Biochemist: The target is a BlaI/MecI/CopY family transcriptional regulator from Angelakisella massiliensis: MTIPKKKLSDSELEIMLAVWDAGRPITGSEILQQIRQKRTWALSTLMTVLTRLVEKGYLACDRSTRNNLYSPLVEEEEYKEEESRSFLHRMYGNSLPSLISCLYKSGAIGDKDLEELQDFLDQAQKEE

The starting nanobody, numbered sequentially, is: QVQLQESGGGLVQPGGSLRLSCAASGSLSDVVQAGWYRQAPGKQREPVAISLRSGTLRYAEPVKGRFTISRDNAQNKVYLQMNSLKPEDTAVYYCWLVDRREKSISWGQGTQVTVSS

Modelled complex:
């Protein structure tokens, strides 16, 4: 099973995050209520984007009831793994240290984040 | 299309346990998500538990530590073990799954759970 070739736009990702968070099939109006907590959304815009997500293969849509129900065809972890791999390759030549250095120098992450990373590395080595 | 049938509901006293079973008519190998939701009279549907293909399990806060979702891929079943049941757990419980190959969402007819003295 492959992740759809077309990537998610920022708006599409915002909708997918809401769908992944739901923990059950949900309606367009339930999605709208959740994403409107962060910014303004017109219902018509949401419905257009949902149609595109179904066409792209990111969502399944059940149309057997009066209100369409949506669930993801792509798991959040699957998407994160592919996007992270692609981003690291495209921007940093597959160099994780280069990515970490960029984030640290910019202040996006700090010493506490590096300590957590070191703890992760220590734990991963012990389990092998 | 995968068909689902729930069983294991019933009447139980507060503090009791029930095990819900959801039998699928087909393989779970292409199932992206499988889960349980519930609906009490006059209330909206709410999530209970979800099992992802990755093995990740997630629970709604009211049931954490009391309910456990599991899958049996060999028998094509999804379970919900419910312990320390409370009157507020009274609802119809529905299983559902998302099949990636058929790009479909399936759910069962529901099974009633009643927690009452």
């Amino acid at each position: 099973m492959t992740i759809p070739k077309k990537k998610l736009s920022d708006s599409e990702l915002e909708i997918m995050l809401a769908v992944w968070d739901a923990g059950r099939p949900i309606t367009g109006s339930e999605i709208l209520q959740q994403i409107r907590q962060k910014r303004t959304w017109a219902l018509s815009t949401l419905m257009t984007v949902l149609t595109r997500l179904v066409e792209k293969g990111y969502l399944a849509c059940d149309r057997s009831t009066r209100n369409n129900l949506y669930s993801p065809l792509v798991e959040e972890e699957e998407y994160k793994e592919e996007e992270s791999r692609s981003f690291l390759h495209r921007m940093y030549g597959n160099s994780l240290p280069s990515l970490i250095s960029c984030l640290y120098k910019s202040g996006a992450i700090g010493d506490k984040d590096l300590e957590e990373l070191q703890d992760f590395l220590d734990q991963a080595q012990k389990e092998e | 299309q995968v068909q689902l049938q729930e069983s294991g509901g019933g009447l139980v006293q507060p503090g009791g346990s029930l095990r819900l079973s959801c039998a699928a008519s087909g393989s779970l190998s292409d199932v992206v998500q499988a889960g349980w939701y519930r609906q009490a009279p006059g209330k909206q549907r709410e999530p209970v538990a979800i099992s992802l293909r990755s093995g990740t399990l997630r629970y709604a806060e009211p049931v954490k530590g009391r309910f456990t979702i599991s899958r049996d891929n060999a028998q094509n079943k999804v379970y919900l073990q419910m312990n320390s049941l409370k009157p507020e757990d009274t609802a119809v419980y529905y299983c559902w799954l998302v099949d990636r190959r058929e790009k479909s969402i399936s759910w069962g007819q529901g099974t009633q759970v009643t927690v009452s003295s």

Structural biologist: All structures and binding effects here, however plausible, are computed rather than measured.

Biochemist: The first step makes L52S and V98L in the binder. L52 grazes target E75, and V98 rests against S71. How does the variant rank against the start?

Structural biologist: Far below it in predicted binding. L98 adds target L73, but binder W96 loses G23 and R24. The larger leucine may unsettle its neighbors, though L52S could also contribute.

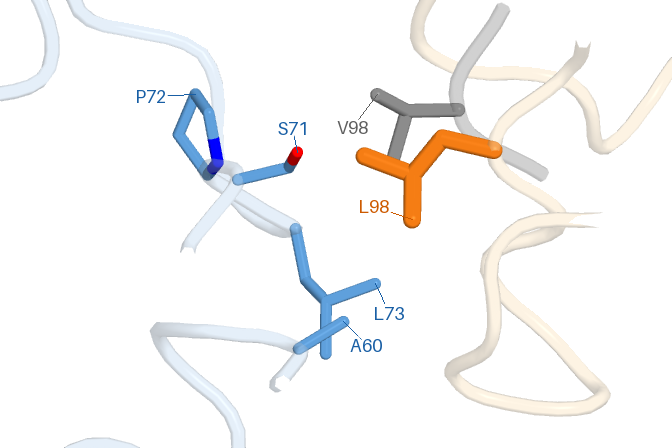
V98L near target S71 and L73, with the old side chain gray, the new orange and the target blue. Dashes in these pictures mark polar contacts in a single prediction; the text goes by what most predictions agree on, which may be fewer bonds.

Biochemist: R53G with V98T? Binder R53 hydrogen-bonds to target E75 through backbone, and V98 touches S71. How does the interaction change?

Structural biologist: Hardly at all, in the prediction, so the start stays. Glycine keeps the backbone bond, suggesting the arginine side chain is dispensable. T98, roughly valine's size, meets target A60.

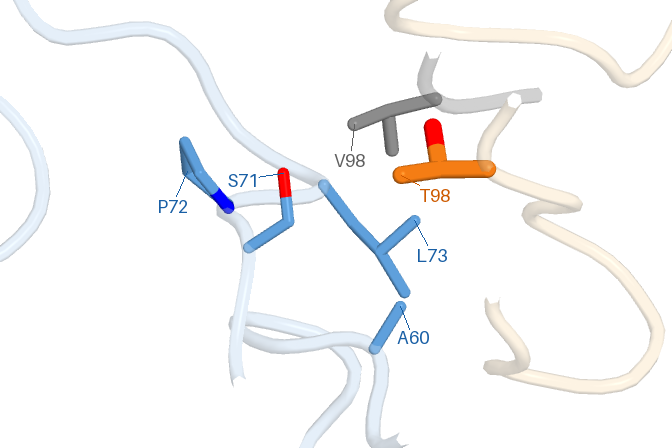
V98T near target A60 and S71.

Biochemist: Binder W96 lies against target G23, R24 and P25. R100 bonds to L73's backbone and forms a salt bridge with E78. My colleague thinks W96E with R100I binds more poorly. True?

Structural biologist: Yes, far more poorly by prediction, with no reliable placement on the target. Losing both a broad ring and a charge pair is probably costly.

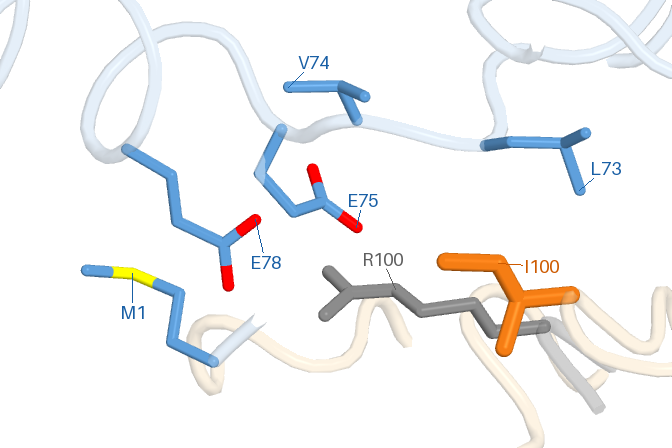
R100I near target L73 and E78.

Biochemist: Binder Q33 touches target P72, and K103 touches L73. Where do Q33L and K103I together rank?

Structural biologist: Far below the start, with no convincing predicted complex. Added hydrophobicity apparently isn't enough, and the old contacts don't explain why.

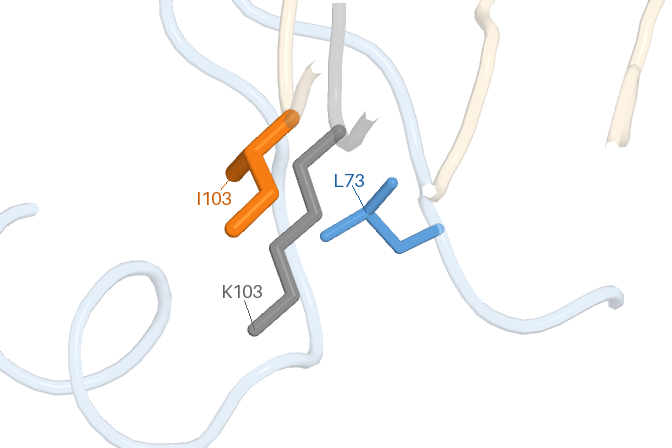
K103I near target L73.

Biochemist: What do L52I and I105L do? Binder L52 skims target E75, while I105, in CDR3, sits against P25, A60, D62, Y70 and S71.

Structural biologist: They likely leave binding unchanged, so we keep the start. L105 covers target P25, D62 and L69. Equal bulk and hydrophobicity probably let leucine substitute.

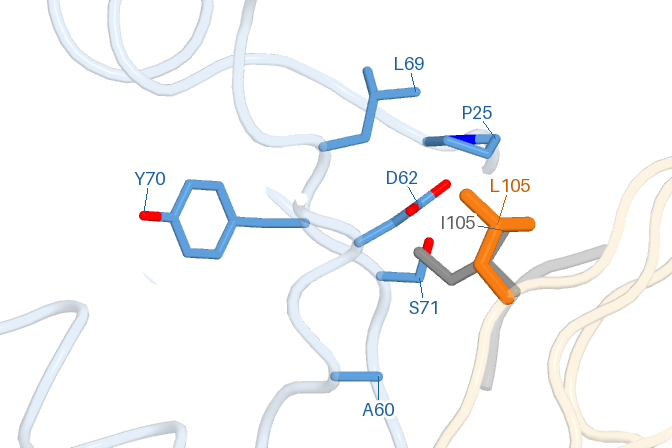
I105L near target P25, D62 and L69.

Biochemist: R100E reverses the charge facing target E78, and I105N changes the residue covering the P25 patch. Is my colleague right to expect weaker binding?

Structural biologist: Yes, the prediction is much worse and yields no dependable pose. Glutamate may repel E78, and asparagine may pack poorly.

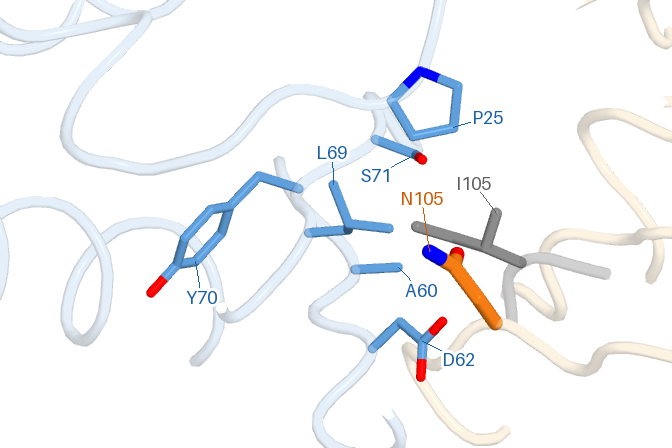
I105N near target P25, A60 and Y70.

Biochemist: How would you rank T56H with W96T? Binder T56 hydrogen-bonds to target E77, and W96 spans G23 to P25.

Structural biologist: Far lower, and the predicted docking is uncertain. Threonine probably cannot cover that loop as tryptophan does, but histidine's share is unknown.

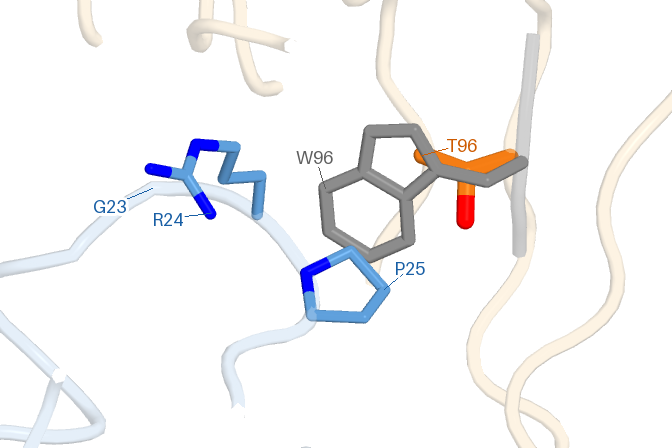
W96T overlaid on the earlier pose, near target G23, R24 and P25.

Biochemist: What about V32F with I105Q? Binder V32 contacts target L73 and E75, and I105 the P25 patch.

Structural biologist: Predicted binding weakens greatly, with no settled pose. Phenylalanine may crowd its site, and glutamine again puts a polar group at 105.

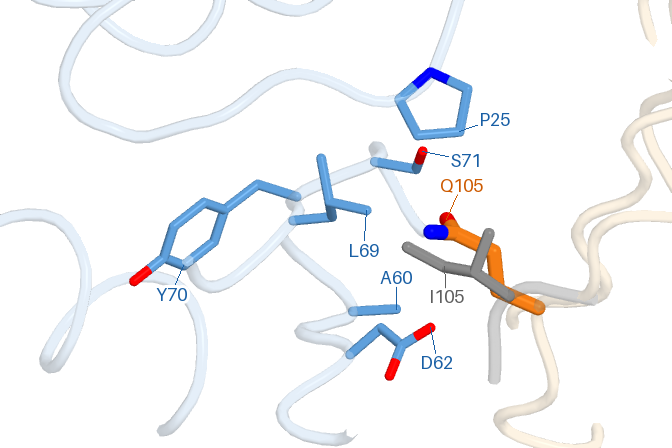
I105Q overlaid on the earlier pose, near target P25, A60 and Y70.

Biochemist: Q33Y and K103Q change the residues touching target P72 and L73, respectively. My colleague expects poorer binding. Do you?

Structural biologist: No, it is predicted to bind more strongly and becomes the best design so far. Y33 keeps target P72, adds E75 and hydrogen-bonds to V74's backbone, while Q103 keeps L73. A ring bearing a hydroxyl plausibly suits this loop, though neither mutation is isolated.

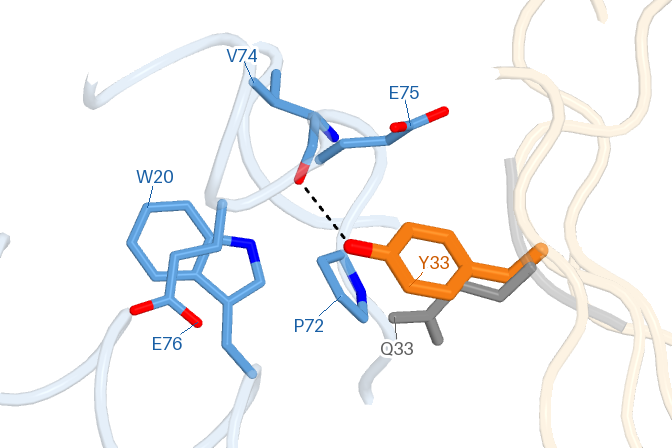
Q33Y near target P72, V74 and E75.

Biochemist: In that design, binder L52 presses against target E75, and R58 bonds to W20's backbone. Where does L52F with R58G rank?

Structural biologist: Below the best design so far, as modelled. F52 retains E75, but G58 makes no lasting contact. The missing hydrogen bond is a likely cost.

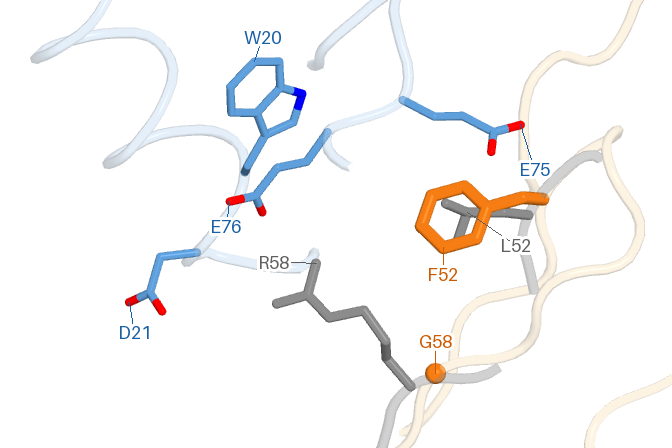
L52F and R58G near target W20 and E75.

Biochemist: How do L52K and R100S affect the interaction? Binder L52 meets target E75, and R100 holds L73 and E78.

Structural biologist: They should weaken it, by prediction. K52 gains a salt bridge with target E77, but S100 only brushes L73. The new pair apparently doesn't compensate for arginine's lost reach.

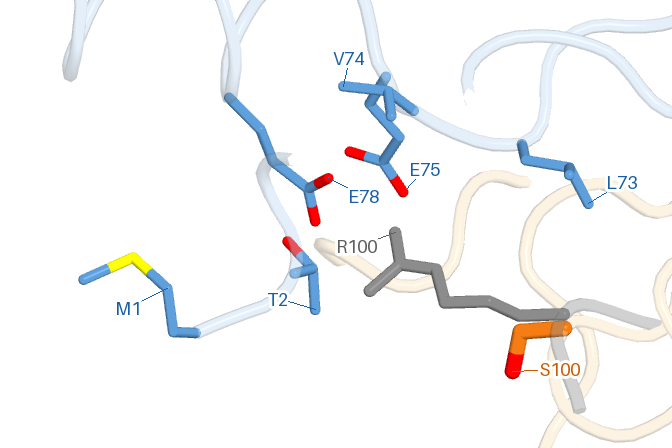
R100S near target L73 and E78.

Biochemist: W96H and R100Y replace the ring on target G23 to P25 and the partner of E78. Weaker, as my colleague believes?

Structural biologist: Yes, much weaker in the model, without a trustworthy pose. Rings alone seem insufficient: histidine is smaller than tryptophan, and tyrosine lacks arginine's charge.

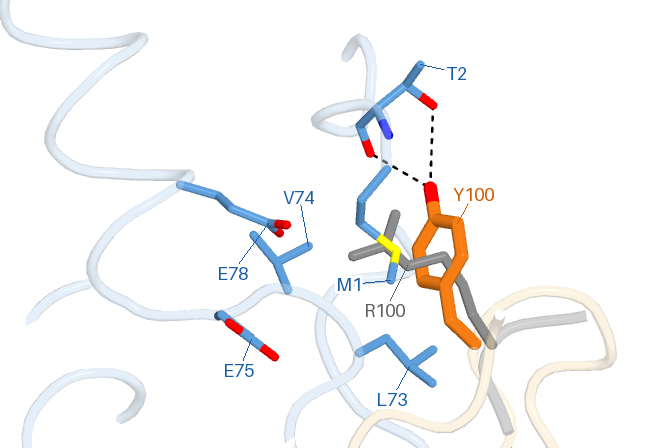
R100Y near target L73 and E78.

Biochemist: Where would L52T with R58Y stand? Binder L52 contacts target E75, and R58 the W20 backbone.

Structural biologist: Far below the best design so far, computationally. The binder shifts, Y58 meets target R24, and T52 loses steady contact. Binder Y33 gives up V74 and E75, which probably adds to the damage.

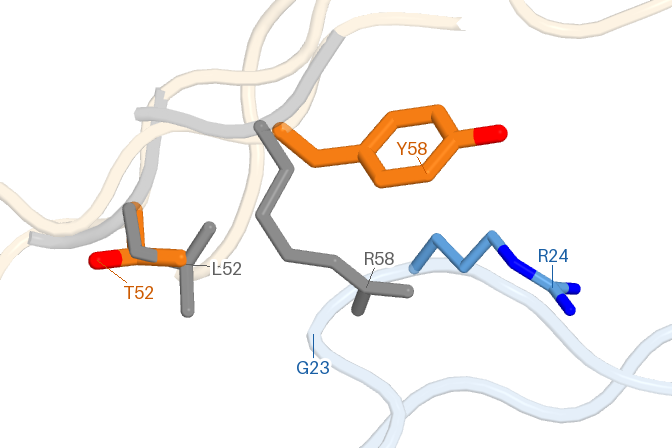
R58Y and L52T near target G23 and R24, with the old binder overlaid on the new pose.

Biochemist: What follows from R53G with I105R? Binder R53 has its backbone bond to target E75, and I105 covers the P25 patch.

Structural biologist: A large predicted loss, with no credible docking. R53G was tolerated in the second step, so I suspect the long, charged arginine at 105.

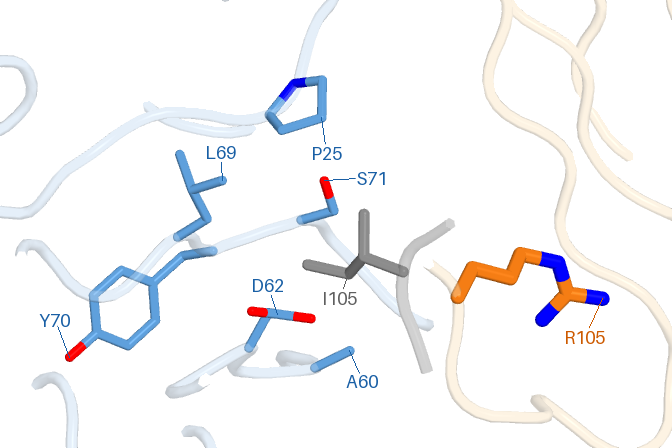
I105R overlaid on the earlier pose, near target P25, A60 and D62.

Biochemist: R53H and I105V alter those same two contacts. Is my colleague right that binding suffers?

Structural biologist: Yes, the predicted drop is large. H53 preserves the backbone bond, but V105 touches only target D62, and binder Y33 loses V74 and E75. Valine seems too short to span the patch.

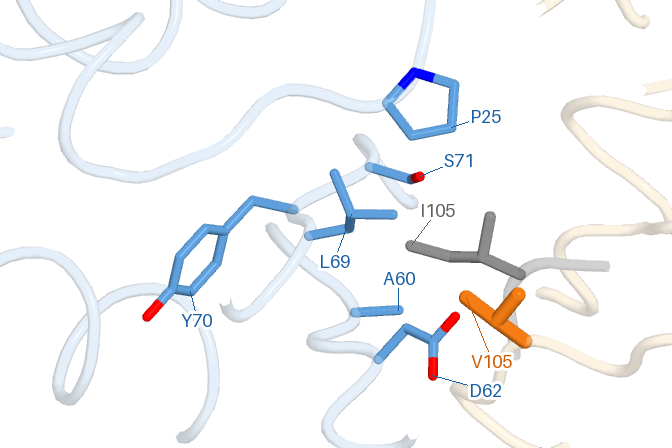
I105V near target P25, D62 and Y70.

Biochemist: How does L52A with T56S rank? Binder L52 lies against target E75, while T56 now has no stable contact.

Structural biologist: Higher in predicted binding, so it becomes the best design so far. A52 keeps E75, and S56 stays unengaged. Binder Y33 gains target W20 and switches its bond from V74's backbone to E76's. R58 adds D21's backbone, although R100 gives up L73 and E78. Trimming CDR2 may let its neighbors settle, but the mutations' shares are unknown.

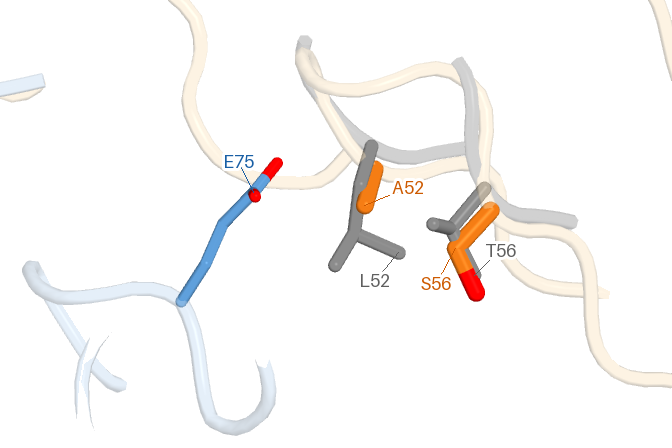
L52A and T56S near target E75.

Biochemist: What would S54A and I105V do to that design? Binder S54 bonds to target E75 through backbone and side chain, and I105's patch now includes L69.

Structural biologist: Weaken predicted binding sharply. The pose moves, A54 merely grazes E75, and V105 again reaches only D62. Both lost hydrogen bonds and lost packing probably matter.

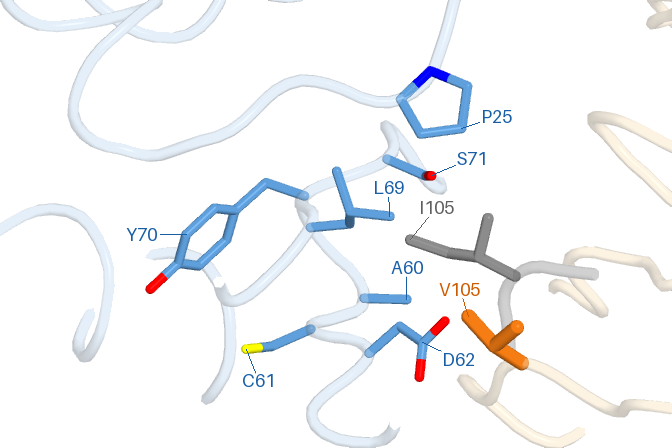
I105V near target P25, D62 and L69.

Biochemist: Binder Y33 contacts target W20, P72 and E75 and bonds to E76's backbone, while S104 skims A60. My colleague says Y33E with S104D binds more poorly. Your opinion?

Structural biologist: The prediction agrees: far worse, with no reliable pose. The ring is gone, and two added negative charges may repel this acidic surface.

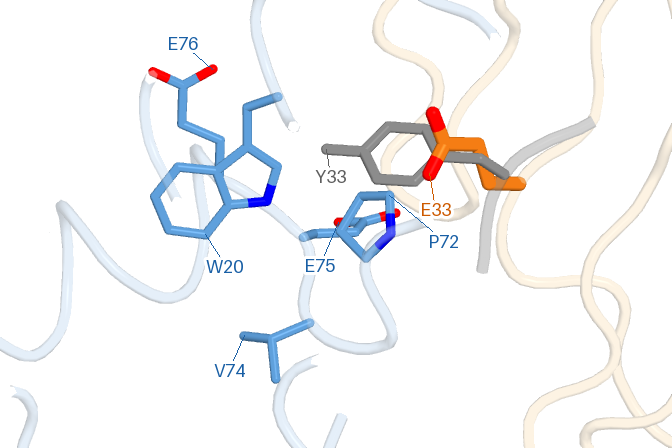
Y33E overlaid on the earlier pose, near target W20, P72, E75 and E76.

Biochemist: Which design is best overall?

Structural biologist: The one carrying Q33Y, L52A, T56S and K103Q, which has a confidently modelled interface and far better predicted binding than the start: QVQLQESGGGLVQPGGSLRLSCAASGSLSDVVYAGWYRQAPGKQREPVAISARSGSLRYAEPVKGRFTISRDNAQNKVYLQMNSLKPEDTAVYYCWLVDRREQSISWGQGTQVTVSS

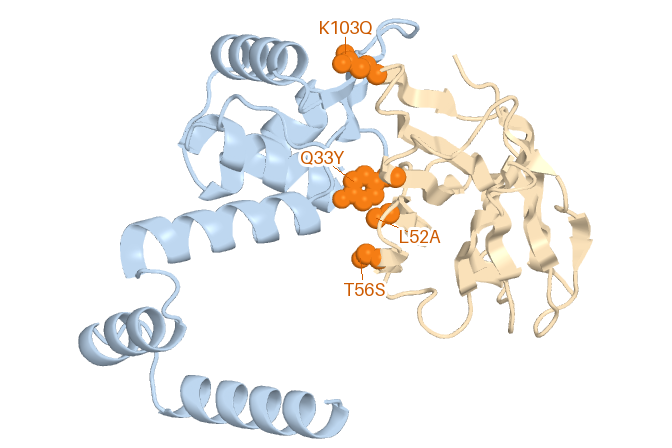
The final complex, with the target pale blue, the binder pale orange and changed side chains as orange spheres.

Biochemist: What does this target want from a binder?

Structural biologist: The predictions favor tryptophan at binder position 96 over target G23 to P25, isoleucine or leucine at 105 on the P25 and D62 patch, and tyrosine at 33 among W20, P72 and E75. Around E75, they favor alanine at 52 and hydrogen-bonding serine at 54, while 53 seems to work through its backbone.

They also favor arginine at 58, for the W20 and D21 backbone, and at 100, although R100 ends up at target M1 and T2, so its earlier salt bridge appears optional. Framework Y37, R45 and W107, never varied, meet target R24, E30 and D62, respectively.

The predictions disfavor shrinking 96, shorter, polar or charged residues at 105, and added negative charge near the target's glutamates. Since mutations came in pairs, each preference remains an inference.